User: What are the target and the starting design, and how do they fit together?

Expert: The target is DnaJ homolog subfamily A member 3, mitochondrial-like isoform X1, from Bilateria, possibly just one domain of it. The structures and binding outcomes here are all computed from models, not measured.

User: Here is the target: MPVGKKEVFITFRVQKSPVFRRDGADIHSDVLISVAQAVLGGTARAQGLYETVNLSIPAGIQTDQRILLSGKGIARISGYGYGDHYVHVKVRVPKILTDRQKALLMSYAEDETEVEGTVNGVTSTTAGGGSSGKRSTGN

And here is the starting 68-residue minibinder: GTIRITATAKSIDAQWEFILRGVRLLEVEVDEYLEVKVTDLPNGDIRLLFQDKTSEVEEQTARLVLEN

A model of the two together, with the target as the first chain:
Amino acid sequence: MPVGKKEVFITFRVQKSPVFRRDGADIHSDVLISVAQAVLGGTARAQGLYETVNLSIPAGIQTDQRILLSGKGIARISGYGYGDHYVHVKVRVPKILTDRQKALLMSYAEDETEVEGTVNGVTSTTAGGGSSGKRSTGN
Amino acid sequence: GTIRITATAKSIDAQWEFILRGVRLLEVEVDEYLEVKVTDLPNGDIRLLFQDKTSEVEEQTARLVLEN
């Protein structure tokens, strides 16, 4: 070290957040929604930095789509203003269903189109028999 | 000499402020994902404000060269 000068080394250690991921002043988090919320739309609650946020979920939202919360990120140190908060939508497929829920999904599956393969061992009516192939004989 | 300091913060709070008094700041070097803002204060002190750019890197380093 040159005479009259000092070197200072600062090591910065960052403890990860269980909720938020940072990209500069921008933050990212996930919101877990149901299949019904994703298909039909609705609202979901997500955690923001300082407050809980109610999200409007558009019908037909796809998993991994992002909902932008403008200006809800971290304050910038160079310049003014805030980064953004991106909430990534994750659609949860349930592992356990009631008998009624299973029956509703089987009925929905009978009306689906453009499905390759089967649902619970049943071929789609579009793939196997045309639009009039649905029967009430105990599905 | 050489001085070594460790500073810790949670990801969402990862800003660090240092006030340098009675010295001149000759050099500031920061790792790729670390940002620094240097401000000369009216009283002659120097304010350093550090912020990480990403939560994916657990440790980052800054190097300062000071002169008394």

Expert: The binder's first and sixth strands flank the target strand running from Lys6 to Val14, hydrogen bonding to its backbone from both sides. Binder Trp16, Phe18, Leu34 and Phe50 gather around target Phe12, while other binder residues reach target Arg22 and Ile77. Each design is compared with the parent sequence, the best so far.

User: What happens with phenylalanine 18 to tryptophan, glutamate 59 to serine and leucine 66 to tyrosine?

Expert: Computed binding goes down sharply, and no reliable complex emerges. In the parent, Phe18 packs against target Ile10 and Phe12, Leu66 against target Val8, and Glu59 pairs with target Arg13. Larger rings may crowd the strand, and serine cannot form that salt bridge.

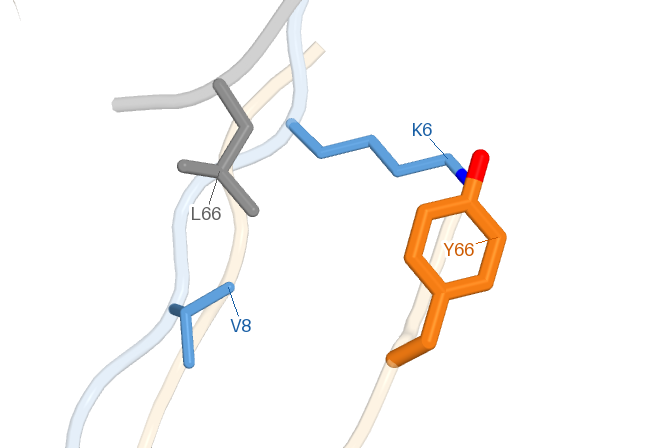
Leucine 66 to tyrosine on the parent's pose, near target Lys6 and Val8, with the old side chain gray, the new orange and target residues blue. In every panel, a dashed line is a polar contact in that particular model; the description keeps to bonds found in a majority of the models.

User: And glutamine 51 to lysine, leucine 64 to glutamine and glutamate 67 to serine?

Expert: The set is predicted to be strongly deleterious, with the pose uncertain. Leu64 covers target Val8, a greasy contact that glutamine probably suits less. Lysine also replaces Gln51's hydrogen-bonding amide beside target Ala75. Glu67 only grazes the target.

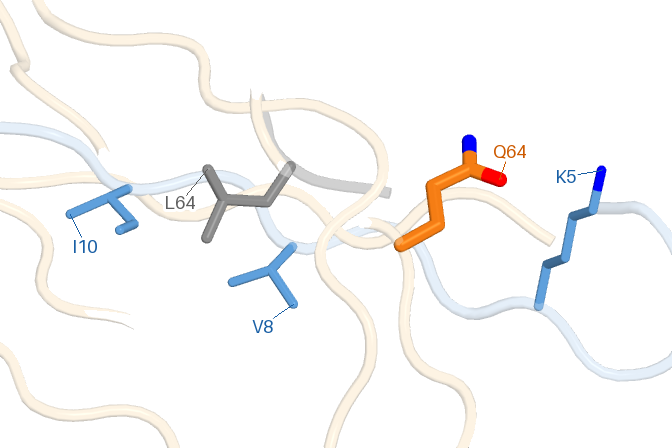
Leucine 64 to glutamine on the parent's pose, near target Val8 and Ile10.

User: What about glutamine 51 to asparagine, glutamate 58 to proline, glutamate 59 to lysine and arginine 63 to tyrosine?

Expert: Computed binding falls steeply, leaving no dependable pose. Glu59 and Arg63 form salt bridges with target Arg13 and Glu7, which neither replacement can keep. Proline may also distort the backbone bonded to target Val14.

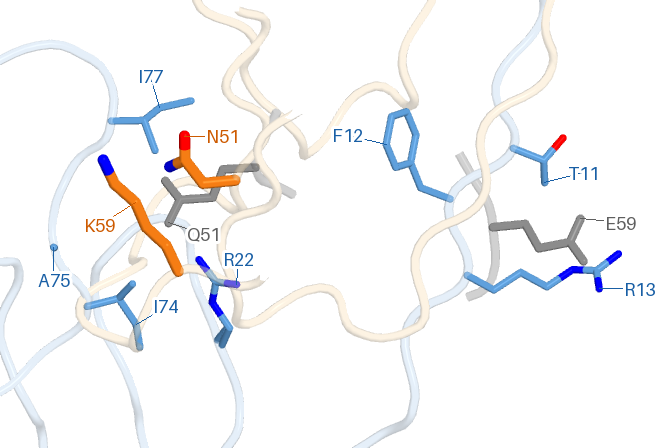
Glutamine 51 to asparagine and glutamate 59 to lysine on the parent's pose, with target Arg13, Ala75 and Ile77.

User: Phenylalanine 18 to tyrosine, leucine 26 to phenylalanine and glutamate 35 to phenylalanine?

Expert: These are predicted to be highly deleterious, and the binder cannot be placed reliably. Tyrosine may push a hydroxyl into the nonpolar patch at target Ile10 and Phe12, and phenylalanine cannot keep Glu35's hydrogen bond to target Ser78.

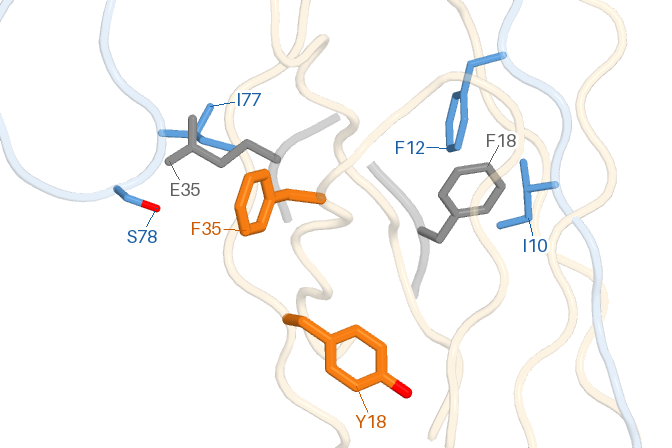
Phenylalanine 18 to tyrosine and glutamate 35 to phenylalanine on the parent's pose, with target Ile10, Phe12, Ile77 and Ser78.

User: How about isoleucine 5 to threonine, alanine 14 to lysine, leucine 49 to alanine and phenylalanine 50 to glutamate?

Expert: Computed binding goes far down, without a trustworthy pose. The parent's residues rest on target Val8, Ile10, Phe12, Val14 and Ile77. Shrinking them or making them polar plausibly strips that hydrophobic cover.

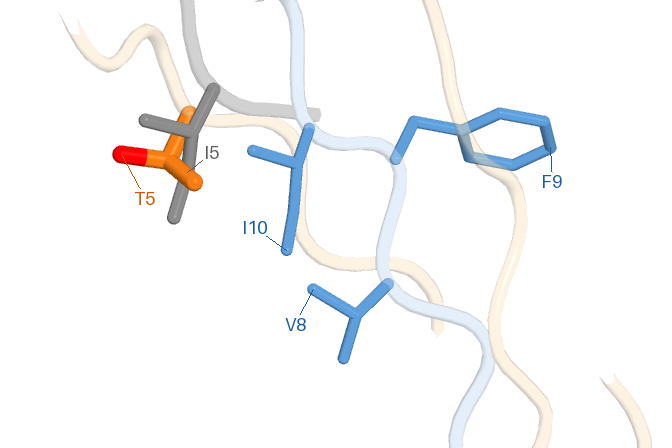
Isoleucine 5 to threonine, beside target Val8, Phe9 and Ile10.

User: Consider threonine 6 to leucine, glutamine 60 to glutamate, arginine 63 to glutamine and valine 65 to isoleucine.

Expert: The combination is predicted to be severely deleterious, and the pose is unresolved. Neutral glutamine cannot keep Arg63's salt bridge to target Glu7, though the changes near target Phe12 and Arg13 could also matter.

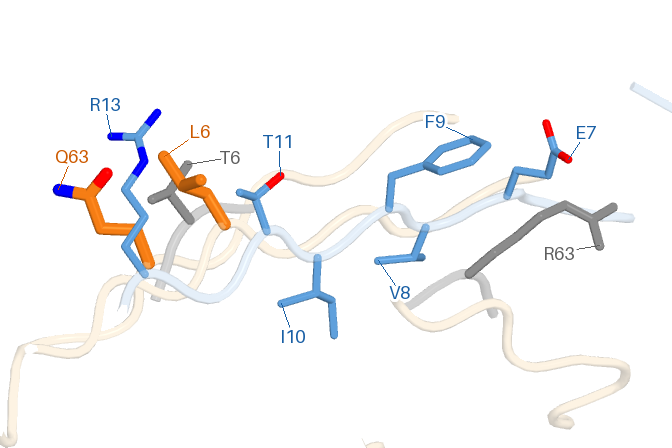
Threonine 6 to leucine and arginine 63 to glutamine on the parent's pose, with target Glu7, Phe9 and Arg13.

User: What of lysine 10 to glycine, glutamine 15 to methionine, leucine 34 to isoleucine and leucine 64 to arginine?

Expert: Computed binding drops heavily, with no convincing complex. Arginine would put a charge against target Val8, and isoleucine may fit target Phe12 differently from Leu34. The starting design remains the parent.

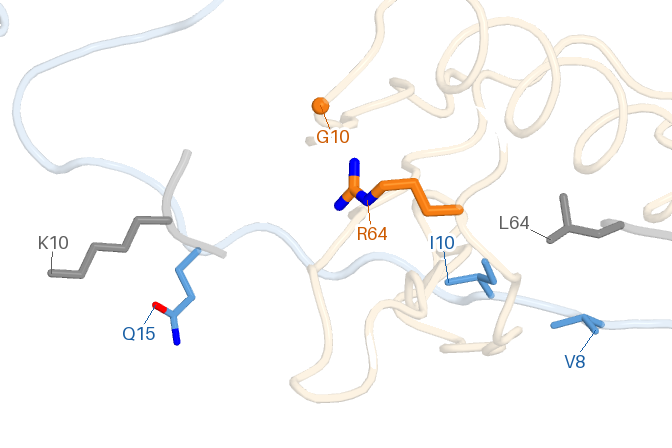
Leucine 64 to arginine and lysine 10 to glycine on the parent's pose, with target Val8, Ile10 and Gln15.

User: And leucine 49 to valine, glutamine 51 to aspartate and arginine 63 to lysine?

Expert: Computed binding goes up, and this becomes the parent sequence. Asp51 trades a hydrogen bond to target Ala75's backbone for a salt bridge with target Arg22. Val49 still touches target Ile77, and Lys63 still pairs with target Glu7. The new charge pair is a plausible cause, but it is not tested alone.

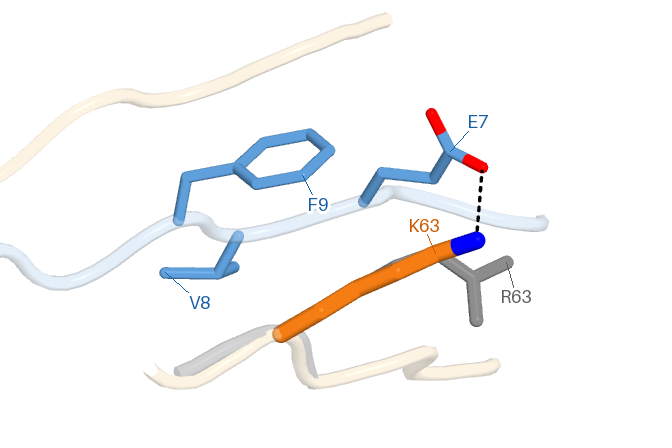
Arginine 63 to lysine, beside target Glu7, Val8 and Phe9.

User: What about isoleucine 5 to methionine, alanine 7 to lysine, isoleucine 12 to methionine and glutamate 35 to lysine?

Expert: They are predicted to be strongly deleterious. Positions 5 and 7 lose their backbone hydrogen bonds to target Phe9, Thr11 and Arg13, suggesting that the first strand peels away. Met12 keeps target Phe20 but loses Arg21 and Arg22, while Lys35 stays on target Ile77.

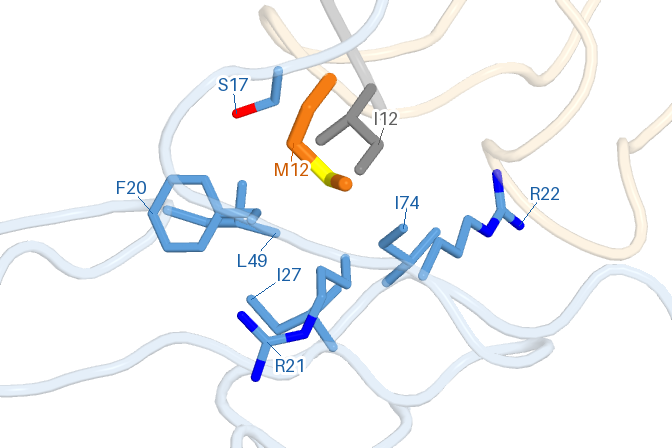
Isoleucine 12 to methionine, among target Phe20, Arg22, Ile27 and Leu49.

User: Aspartate 13 to methionine, lysine 53 to tyrosine and threonine 54 to tryptophan?

Expert: Computed binding goes down. Met13 packs against target Leu49 and Tyr50 but gives up Asp13's hydrogen bond to Tyr50, which may be the cost. Tyr53 keeps the contacts with target Gly24, and Trp54 merely brushes the target.

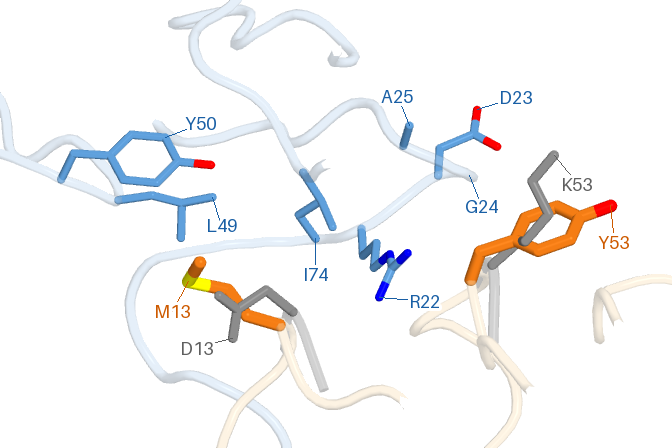
Aspartate 13 to methionine and lysine 53 to tyrosine, with target Gly24, Leu49 and Tyr50.

User: How do leucine 26 to arginine, lysine 37 to arginine and lysine 63 to methionine fare?

Expert: Together they are predicted to be deleterious. Arg37 adds hydrogen bonds to the backbone of target Ile77 and Ser78. However, Met63 loses the salt bridge to target Glu7, and Arg26 brings a like charge near target Lys5. Those costs seem to outweigh the gain.

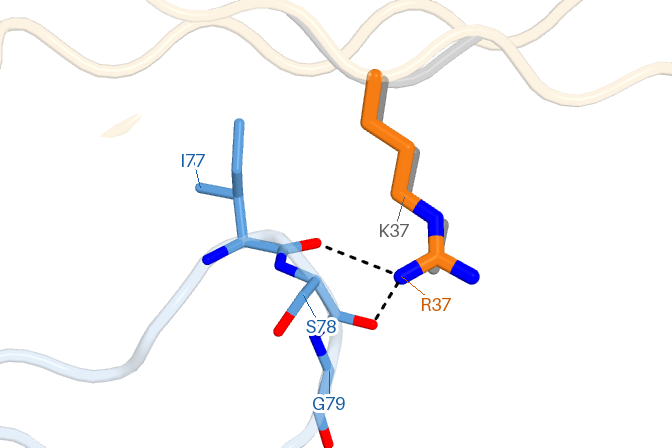
Lysine 37 to arginine, beside target Ile77, Ser78 and Gly79.

User: And isoleucine 12 to proline, glutamine 15 to proline, aspartate 40 to tyrosine and aspartate 51 to glutamine?

Expert: Computed binding goes down. Pro12 loses the packing on target Phe20, and Pro15 lets go of target Ala75 and Ile77. Gln51 drops the salt bridge to target Arg22, though binder Asp52 picks one up. Position 40 stays off the interface.

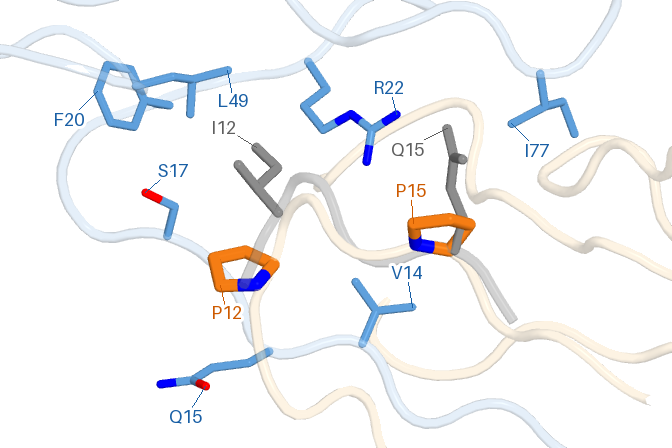
Isoleucine 12 to proline and glutamine 15 to proline, with target Phe20, Arg22 and Ile77.

User: What about threonine 8 to glutamate, aspartate 51 to glutamine and lysine 53 to glutamate?

Expert: The effect is predicted to be deleterious. Gln51 regains its bond to target Ala75, but binder Gln15 loses its own, and the salt bridge to target Arg22 disappears. Glu53 packs less on target Gly24, and Glu8 hardly reaches target Arg13. Both reversals at 51 are consistent with aspartate helping.

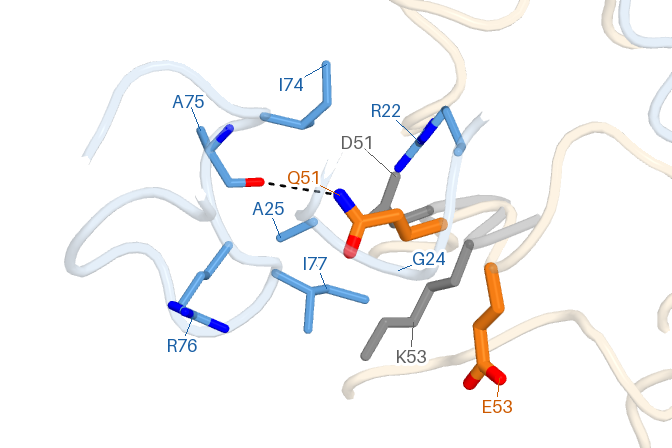
Aspartate 51 to glutamine and lysine 53 to glutamate, with target Arg22, Gly24 and Ala75.

User: Threonine 2 to tryptophan, leucine 26 to tryptophan and glutamate 58 to leucine?

Expert: Computed binding plunges, and no pose is credible. Thr2 and Leu26 rest on target Phe9 and Lys5, where tryptophans may fit poorly. Glu58 has little contact, and the cause remains uncertain.

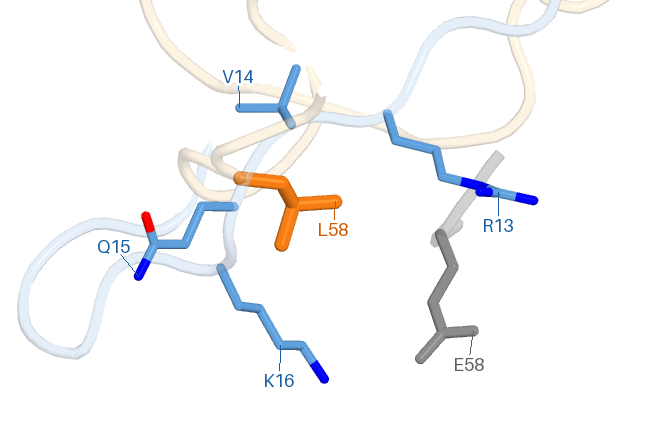
Glutamate 58 to leucine on the parent's pose, near target Arg13, Val14 and Lys16.

User: How about arginine 4 to methionine, alanine 7 to valine, tryptophan 16 to phenylalanine and aspartate 52 to phenylalanine?

Expert: These are predicted to be beneficial, giving a new parent sequence. Phe52 keeps its backbone bond to target Arg22 and adds packing on target Phe12 and Val14, which Phe16 also covers. Val7 preserves the strand pairing, while Met4 largely leaves target Phe9. Fuller hydrophobic cover may explain the gain, though no substitution is isolated.

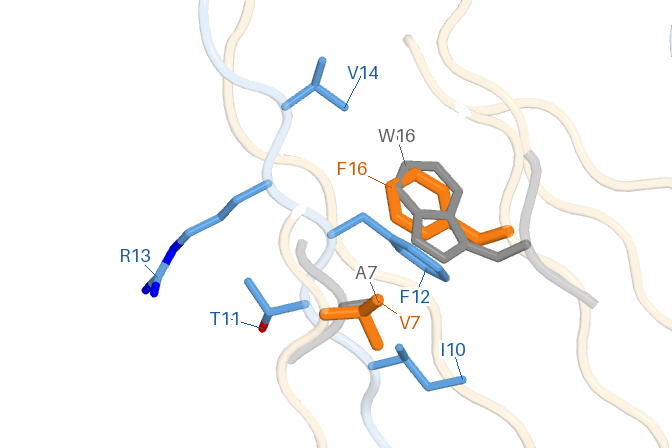
Alanine 7 to valine and tryptophan 16 to phenylalanine, with target Thr11, Phe12, Arg13 and Val14.

User: And glutamine 15 to histidine, phenylalanine 16 to leucine and serine 55 to histidine?

Expert: Computed binding goes down steeply. Leu16 still touches target Phe12 but no longer Val14. His55 loses Ser55's backbone bonds to target Lys16 and Arg22, perhaps because it is too bulky for that loop. His15 retains target Ala75 and Ile77.

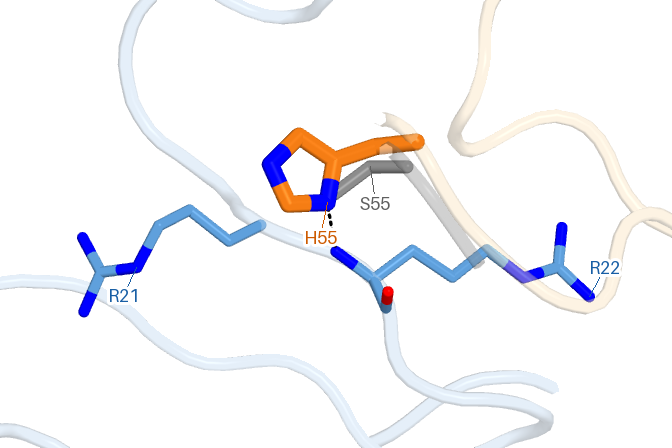
Serine 55 to histidine, beside target Arg21 and Arg22.

User: What of lysine 10 to leucine, glutamine 15 to tryptophan and valine 36 to tryptophan?

Expert: The trio is predicted to be very deleterious. Trp15 shifts its hydrogen bond from target Ala75 to Arg76, Leu10 gains packing on target Gln15, and Trp36 only skims target Ile77. Binder Ile12 loses some packing, but the contacts hardly explain so large a drop.

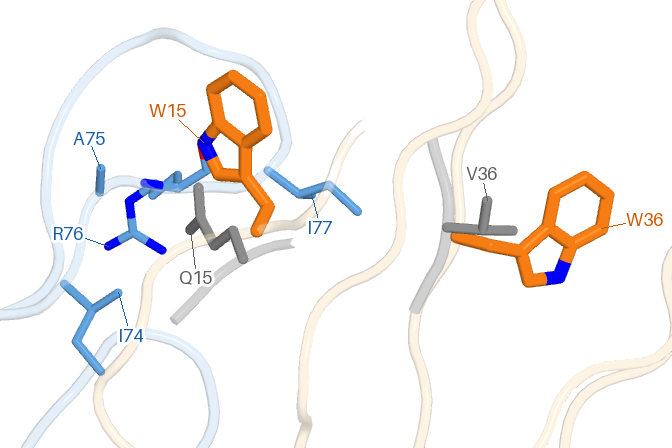
Glutamine 15 to tryptophan and valine 36 to tryptophan, near target Ala75, Arg76 and Ile77.

User: Phenylalanine 16 to leucine, lysine 37 to serine, lysine 53 to tyrosine and alanine 62 to tryptophan?

Expert: Computed binding falls a long way, with no reliable pose. Leucine may again leave target Val14 exposed, and serine is probably too short for Lys37's bond to target Ile77. Tryptophan could disturb the pairing with target Ile10.

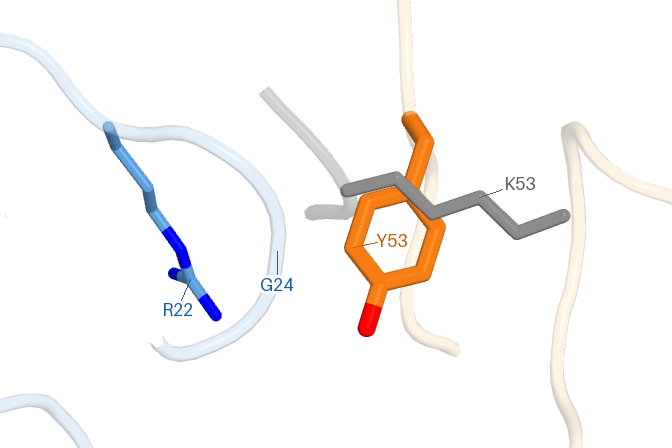
Lysine 53 to tyrosine on the parent's pose, near target Arg22 and Gly24.

User: Which design is best overall?

Expert: The one carrying Met4, Val7, Phe16, Val49, Asp51, Phe52 and Lys63. Its computed binding is far above the start's, and its interface is modeled with confidence.

Its sequence is: GTIMITVTAKSIDAQFEFILRGVRLLEVEVDEYLEVKVTDLPNGDIRLVFDFKTSEVEEQTAKLVLEN

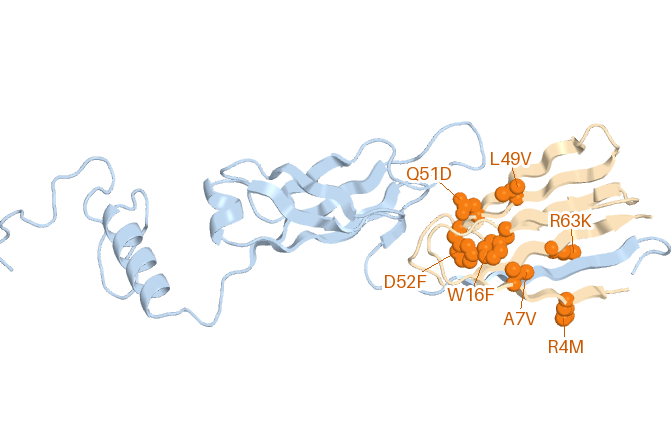
The final complex, with the target pale blue, the binder pale orange and side chains that differ from the start as orange spheres.

User: What does this target want from a binder?

Expert: The predictions favor backbone pairing along both edges of the target strand, with compact nonpolar residues at binder positions 5 and 7. They favor phenylalanines at 16, 18, 50 and 52 around target Ile10, Phe12 and Val14, and leucines at 64 and 66 near target Val8 and Ile10.

Around that core, the favored designs match charges: Asp51 with target Arg22, Glu59 with target Arg13, and Lys63 with target Glu7. Their loops keep Ile12 on target Phe20, Asp13 by target Tyr50, Gln15 by target Ala75 and a small Ser55 by target Arg22.

The predictions disfavor polar groups in the hydrophobic core, broken salt bridges, positive charge near target Lys5, and prolines or added tryptophans at the interface. Because substitutions come in groups, each single-position preference remains an inference.